Mutating a nanobody against an archaeal lactoylglutathione lyase

The nanobody in this study covered a surface of an archaeal lactoylglutathione lyase made up of several strands, neighbouring helices and two loops bearing hydrophobic side chains. All structures and effects on binding came from computation, so they are plausible estimates rather than measurements.

Target sequence, possibly one domain of the enzyme: MYFEEEDLDSFLKKLKEMNSIEYVHELKEQPWGQRVIRFYDPDMHIIEVGEPMESVVKRLLSEGLPVEETSKRTLMPEEFVRQFL

Starting nanobody: EVQLVESGGGLVQTGGSLRLSCTASGSISSFDVMGWYRQVPGTQYELVAGINIDGTPTYEDSVKGRFTISRDNAKNTLYLQMNSLKPEDTGMYYCAGFTYGGPRDSWGQGTQVTVSS

The two are predicted to dock like this:
């Protein structure tokens, strides 16, 4: 099951405060810039939470990546990336 | 779950060529984006070539003019033609596919490319 969170850091902080959560892996950044976390629900189904690609593009631009490099990393058109300048 | 399996890697001399194949267990049209990534052990993954969400190819600057990405939907296969290989191209090459609004990225197990001088 997949969900999106714009502020994954805040979500993860809240999740860790629950103390009962079993994680598949630690917070992970995919090569296309998306950060994801996977953990188990009470029935041991895998829940995946990831950043929306809009948030990824905004973050990469704010870190100083140029439009062309942001577009290459995320495989999003430059037109999409420019919307967030 | 779509499984991706890479093949076509190997040992080749500088200036040589290899063609990598990535065959999917299901339809590759289920992915919004597909690409080839490479890694030297102990480093981060580097995008080598991708097919953007609009269907156009993109290439890392160091491989432009030497590598060609292509896709054959009928065969559920993504290709990477690698020409004029250099020792710097040595690494493990992974095929990946993902969906921007969806739950899953799929990664192959990788195929080793080694370019000797």
């Amino acid at each position: 099951m997949y969900f999106e969170e714009e502020d994954l850091d805040s979500f993860l902080k809240k999740l860790k405060e629950m103390n009962s959560i079993e994680y598949v892996h630690e917070l992970k950044e995919q090569p296309w810039g998306q950060r994801v976390i996977r953990f188990y629900d009470p029935d041991m189904h895998i829940i995946e939470v990831g950043e929306p690609m809009e948030s990824v593009v905004k973050r990469l631009l704010s870190e100083g990546l140029p439009v062309e490099e942001t577009s290459k990393r995320t495989l999003m058109p430059e037109e999409f990336v420019r919307q967030f300048l | 779950e779509v499984q991706l399996v890479e093949s076509g890697g190997g040992l080749v001399q500088t200036g040589g060529s290899l063609r990598l194949s990535c065959t999917a267990s299901g339809s590759i049209s289920s992915f919004d984006v597909m690409g080839w990534y490479r890694q030297v052990p102990g480093t981060q993954y580097e995008l080598v070539a991708g097919i953007n969400i609009d269907g156009t190819p993109t290439y890392e600057d160091s491989v432009k003019g030497r590598f060609t990405i292509s896709r054959d939907n009928a065969k559920n296969t993504l290709y990477l033609q690698m020409n004029s290989l250099k020792p710097e191209d040595t690494g493990m090459y992974y095929c990946a596919g993902f969906t921007y609004g969806g739950p899953r990225d799929s990664w192959g197990q990788g195929t080793q490319v080694t370019v000797s001088s």

Residues are numbered sequentially along each chain, not by an antibody scheme. In the starting model, the target's Pro31–Trp32 loop met binder Tyr37, Tyr45, Phe98, Asp105 and Trp107, while its Leu75–Pro77 loop met binder Val33, Ile53, Phe98 and Tyr100. Each round made one mutation in the baseline, the best design up to that point, and only an improvement was carried forward.

1. With R104S, the nanobody was predicted to bind as before, and the baseline stood. Binder Arg104, in CDR3, had no stable contact, whereas serine hydrogen-bonded to target Glu48 through both side chain and backbone. Such bonds replace bonds to water, which may explain why they brought no net gain.

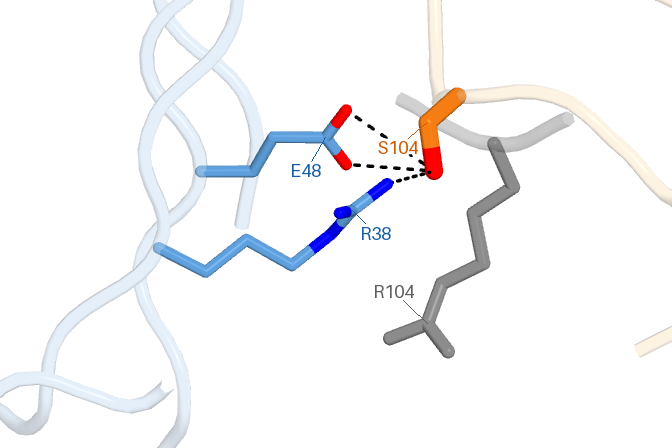
R104S beside target Arg38 and Glu48, with the old side chain in gray, the new one in orange and target residues in blue. Here and below, any dashes link polar atoms that lie close in one sampled model; the text goes by what most predictions agree on, which may be fewer bonds.

2. The V33Y variant was computed to bind less strongly than the baseline. Binder Val33, in CDR1, had rested against target Leu75, but the tyrosine variant could not be placed reliably. The ring was probably too large for that space.

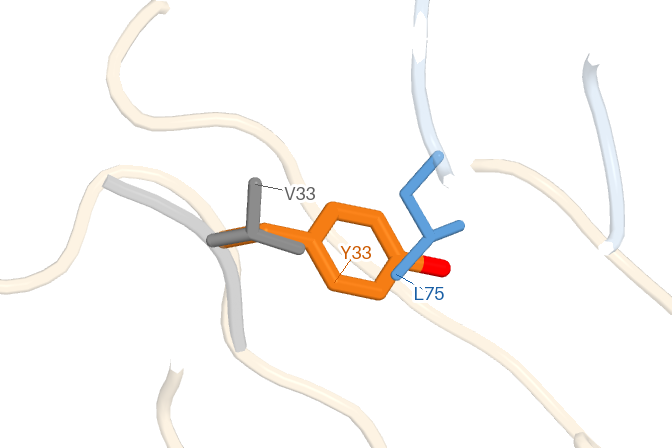
V33Y near target Leu75, with the variant laid onto the earlier design's pose.

3. For V33A, predicted binding was steady, and valine stayed. Alanine still reached target Leu75. Elsewhere, binder Arg104 gained contact with target Trp32 while binder Ile53 left target Pro77, changes that may have offset each other.

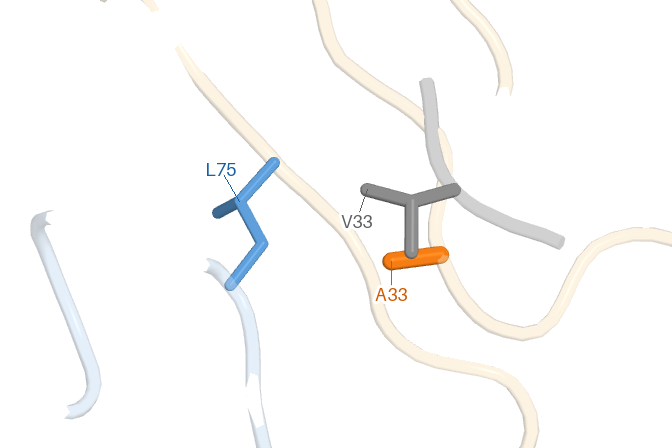
V33A beside target Leu75.

4. Versus the baseline, R104Q was expected to be an equally good binder and was not kept. Neither arginine nor glutamine held a lasting contact, which suggested that this pose asked little of position 104.

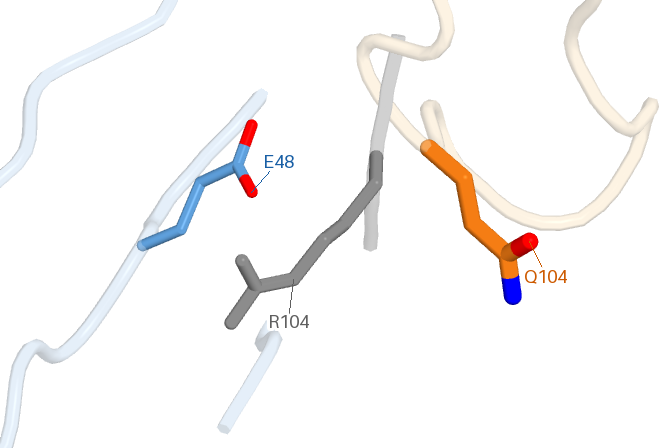
R104Q near target Glu48.

5. With D54F, the nanobody was predicted to bind less readily. Binder Asp54, in CDR2, had only grazed target Pro77, and the variant had no dependable placement. Aromatic rings often stack well on proline, and the slight original contact did not explain the loss.

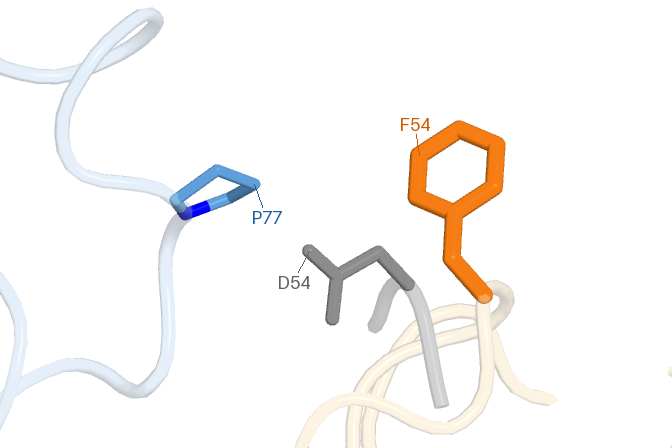
D54F near target Pro77.

6. The N52L variant was modelled as binding about as strongly as the baseline, which was retained. In CDR2, leucine turned the asparagine's glancing touch on target Leu75 into hydrophobic packing. Binder Arg104 also gained target Trp32 and Met53, but binder Ile53 lost target Pro77, and the exchange apparently came out even.

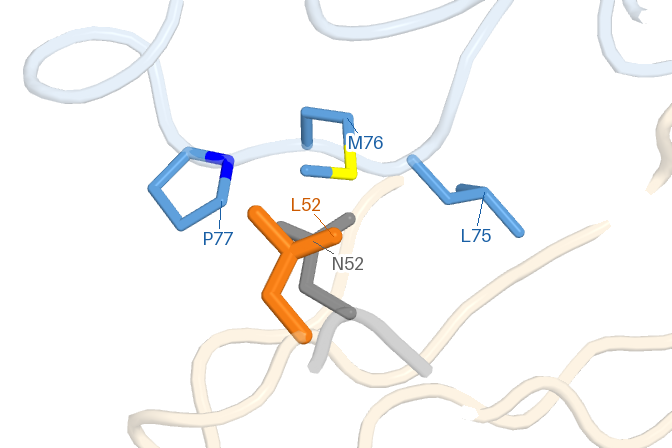
N52L with target Leu75, Met76 and Pro77.

7. For D105Q, predicted binding was lower, and no reliable pose emerged. Binder Asp105, in CDR3, had formed a salt bridge with target Arg38, hydrogen-bonded to Gln30 and lain against Trp32. Neutral glutamine would ease repulsion from nearby target Glu48, but losing the salt bridge or the compact fit probably cost more.

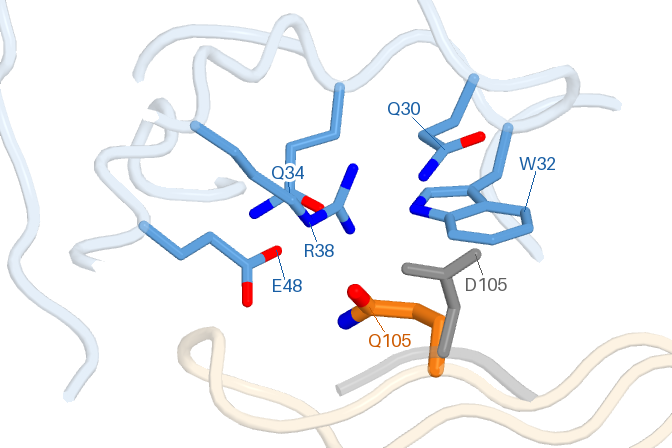
D105Q laid onto the earlier design's pose, among target Gln30, Trp32, Gln34, Arg38 and Glu48.

8. Versus the baseline, G50A was predicted to be the stronger binder, and it became the new baseline. Like glycine, this CDR2 alanine only brushed target Leu75, but the nanobody shifted. Framework Tyr37 gained packing on target Leu75 and a hydrogen bond to the backbone of target Arg73, and framework Leu47 met target Lys72. Binder Ile53 lost target Pro77, binder Asp61 its salt bridge to Lys72, and binder Asp105 its hydrogen bond to Gln30. The methyl group seemed to act indirectly, by reseating the binder.

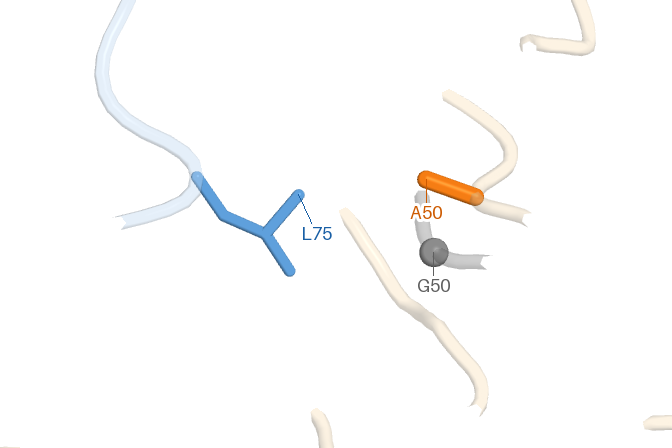
G50A near target Leu75.

9. With D105E, the nanobody was expected to bind less readily than the new baseline. Binder Asp105 no longer held a stable contact, yet the glutamate variant could not be positioned with confidence. Keeping the charge was evidently insufficient, although the contacts did not show why.

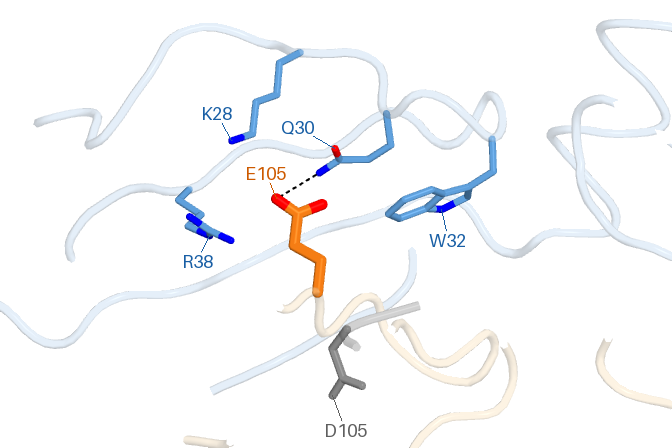
D105E with target Lys28, Gln30, Trp32 and Arg38.

10. The P103E variant was computed to bind less strongly than the baseline. Binder Pro103, in CDR3, had lain against Tyr2 on a target strand, and glutamate left the pose uncertain. A flexible, charged residue probably supplied neither proline's nonpolar face nor its restraint on the loop.

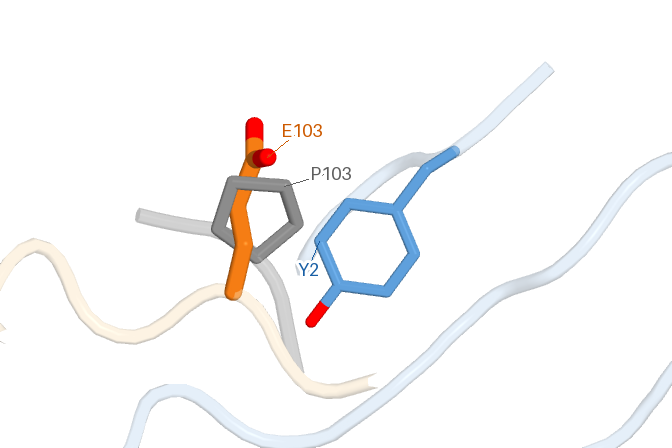
P103E beside target Tyr2.

11. For F98I, predicted binding was lower. Binder Phe98, in CDR3, bridged target Trp32 and Leu75, one from each loop. Isoleucine touched both as well, and binder Ala96 gained contact with Trp32. The partners were therefore preserved, but a branched side chain presumably fitted them less closely than a flat ring.

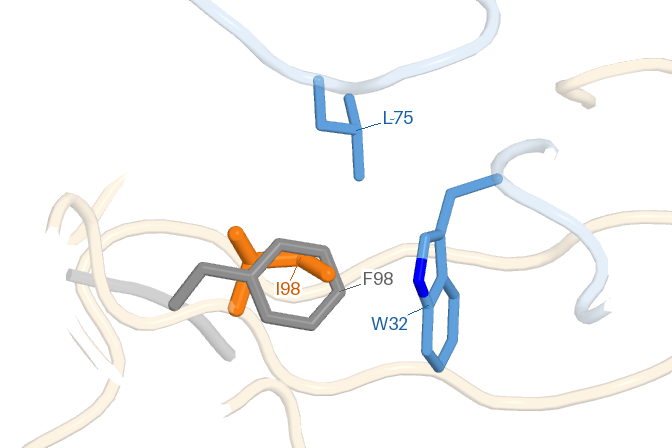
F98I with target Trp32 and Leu75.

12. Versus the baseline, which now carried Ala50, V33A was predicted to be the weaker binder. This time alanine lost the valine's hold on target Leu75, and binder Tyr37 lost target Trp32, Arg73 and Leu75. Binder Ala50 gained packing on Leu75 and binder Tyr100 a hydrogen bond to its backbone, apparently without compensating. A mutation that was neutral in round 3 had become costly in a different background.

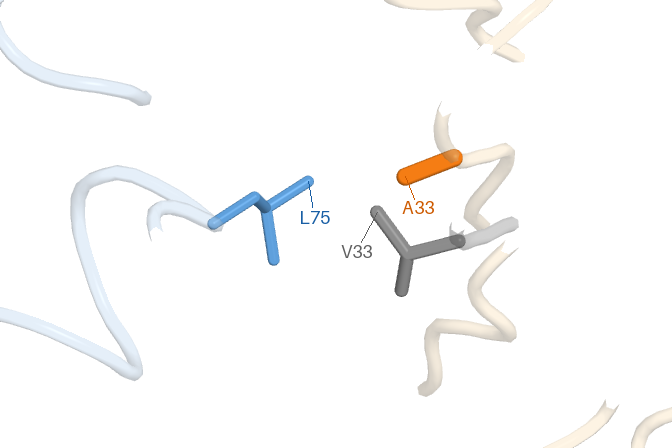
V33A near target Leu75.

13. With Y100K, the nanobody was predicted to bind far less readily. Binder Tyr100, in CDR3, had covered target Met76 and Pro77, and the lysine variant found no convincing placement. These nonpolar loop residues probably suited a broad ring much better than a slender, charged chain.

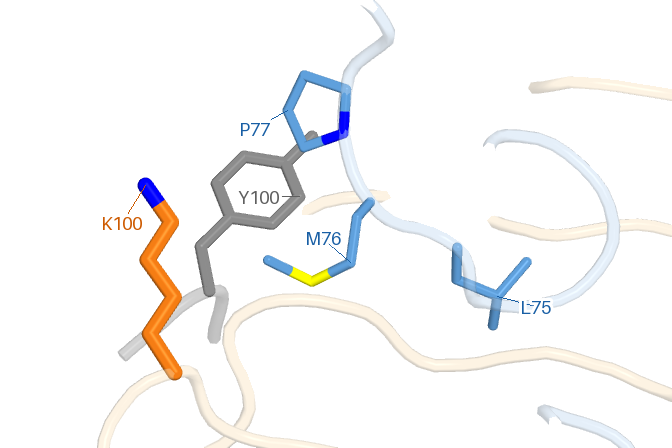
Y100K with target Leu75, Met76 and Pro77.

14. The R104L variant was computed to bind far less strongly than the baseline, with no trustworthy pose. By now binder Arg104 lay against target Trp32, Gln34 and Met53 and hydrogen-bonded to the backbone of Thr74. Leucine lacked both the reach and the polar tip. The earlier tolerance of serine and glutamine probably reflected a pose in which arginine was not yet engaged.

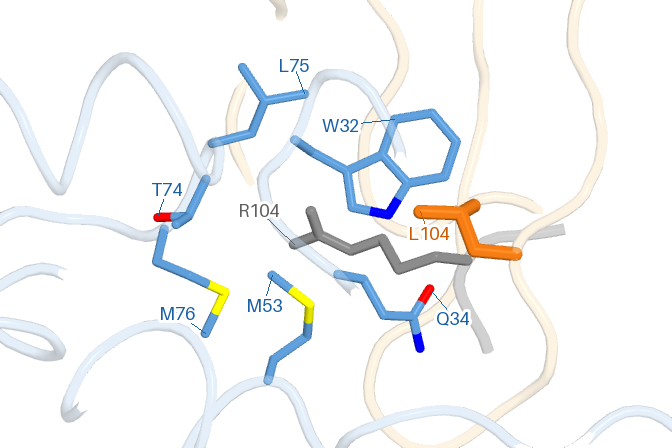
R104L among target Trp32, Gln34, Met53, Thr74, Leu75 and Met76.

15. For F98L, modelled binding was lower. Like isoleucine, leucine kept the contacts with target Trp32 and Leu75, and binder Ala96 again met Trp32. This second aliphatic replacement supported the inference that hydrophobicity alone could not stand in for the ring.

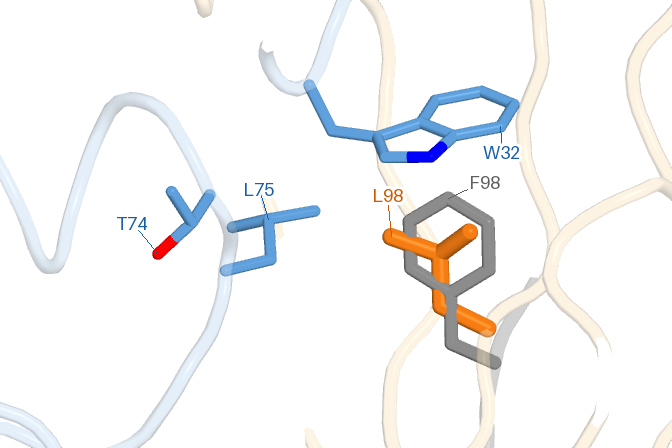
F98L with target Trp32, Thr74 and Leu75.

16. Versus the baseline, F98Y was predicted to be by far the weaker binder. Where phenylalanine had joined target Trp32 and Leu75, tyrosine gave no reliable pose. Its hydroxyl may have been crowded or buried without a partner. Together, the three replacements pointed to a site suited to an unsubstituted ring.

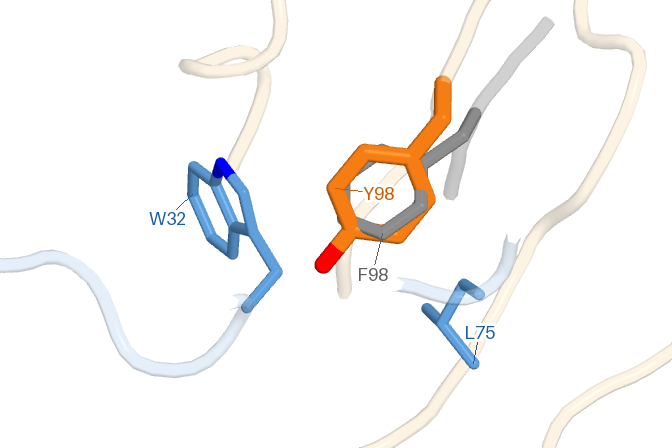
F98Y beside target Trp32 and Leu75.

17. With G101R, the nanobody was predicted to bind more readily, and the mutation joined G50A in the baseline. The CDR3 glycine had made no stable contact, whereas arginine formed a salt bridge with target Glu54. Binder Ala50 settled on target Leu75, and target Lys72 gained packing from binder Thr58 and a salt bridge from binder Asp61. Binder Tyr37 lost target Trp32, Arg73 and Leu75, but the added charge pairs and packing plausibly outweighed this.

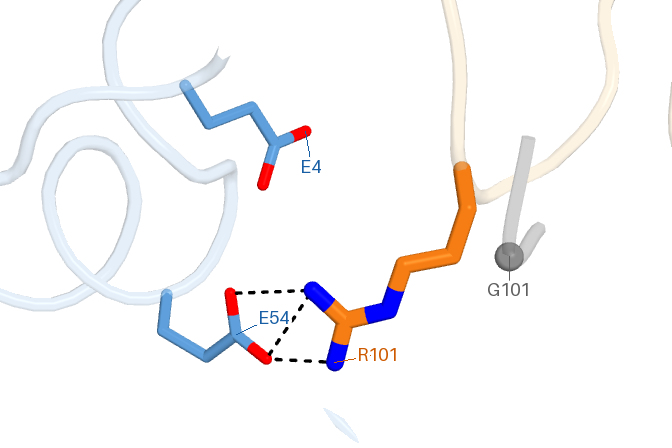
G101R with target Glu4 and Glu54.

18. The T58S variant was computed to bind less strongly than this baseline. Binder Thr58, in CDR2, had leaned on Lys72 in a target helix. Serine lost that contact, and binder Ala50 lost target Leu75. Threonine's methyl group had probably packed against the hydrocarbon part of the lysine.

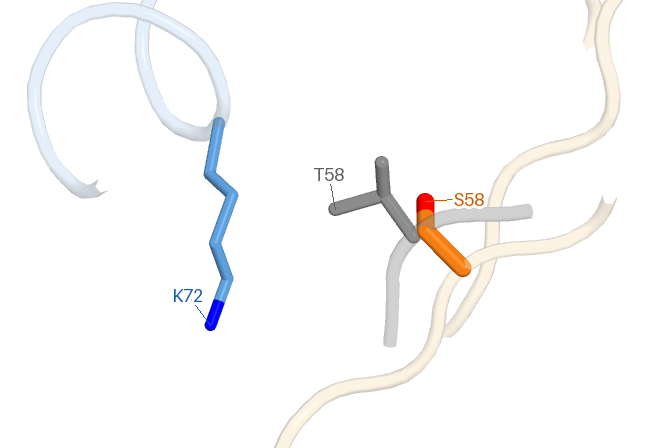
T58S beside target Lys72.

19. For G102P, predicted binding was far higher, and the mutation was kept. The CDR3 glycine had only skimmed target Tyr2 and Glu4, whereas proline packed against Tyr2, and the pose shifted. Binder Leu47 met target Lys72, binder Asn52 met target Leu75, and binder Ile53 formed a backbone-to-backbone hydrogen bond with Leu75. Binder Thr58, Tyr100 and Arg104 lost target Lys72, Pro77 and Trp32, respectively. Proline probably helped both by facing the aromatic ring and by stiffening the loop.

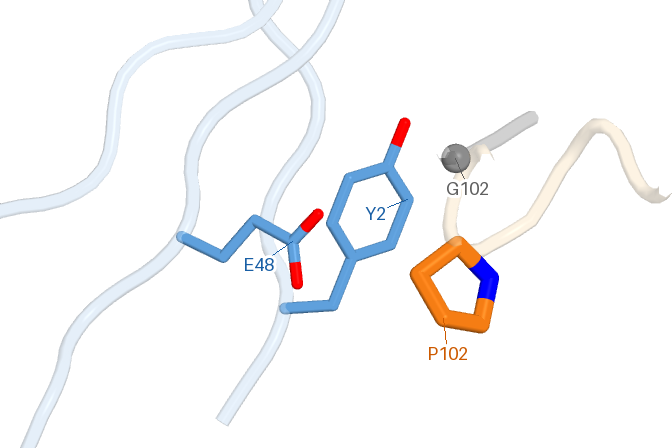
G102P near target Tyr2 and Glu48, with the old binder laid onto the new pose.

The best design overall was G50A+G101R+G102P. It had a confidently modelled interface and was predicted to bind far better than the starting nanobody.

Final sequence: EVQLVESGGGLVQTGGSLRLSCTASGSISSFDVMGWYRQVPGTQYELVAAINIDGTPTYEDSVKGRFTISRDNAKNTLYLQMNSLKPEDTGMYYCAGFTYRPPRDSWGQGTQVTVSS

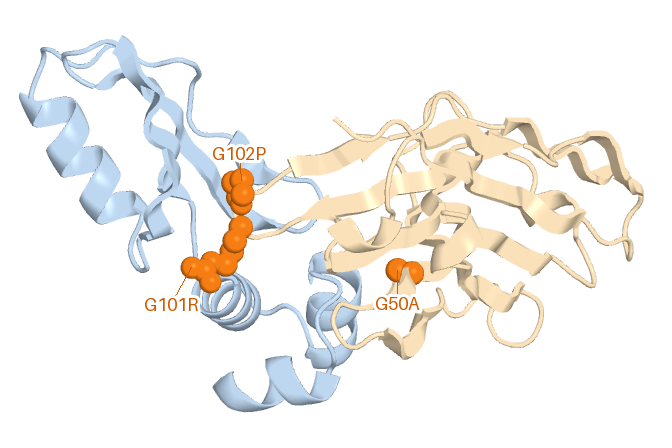
The whole final complex, with the target in pale blue, the binder in pale orange and the side chains of G50A+G101R+G102P as orange spheres.

The predictions favored a binder that fitted closely around the target's two hydrophobic loops. In the final model, binder Val33, Leu47, Ala50, Asn52 and Phe98 surrounded target Leu75, while binder Phe98, Tyr100 and Asp105 met target Trp32. Among the residues tried, the preferences were phenylalanine at 98, tyrosine at 100, compact valine at 33 and alanine at 50.

Beside this core, they favored prolines at binder positions 102 and 103 against target Tyr2, along with complementary charges. Binder Arg101 finally paired with target Glu4 rather than Glu54, binder Arg104 with target Glu48, and binder Asp61 with target Lys72, although position 61 was never varied.

The predictions disfavored large rings at binder positions 33 and 54, an aliphatic chain or added hydroxyl at 98, lysine at 100 and glutamate at 103. They also weighed against replacing Asp105, even conservatively, and against shortening Val33, Thr58 or an engaged Arg104. Several of these preferences depended on the pose, so a position that had seemed indifferent was worth testing again once the binder had moved.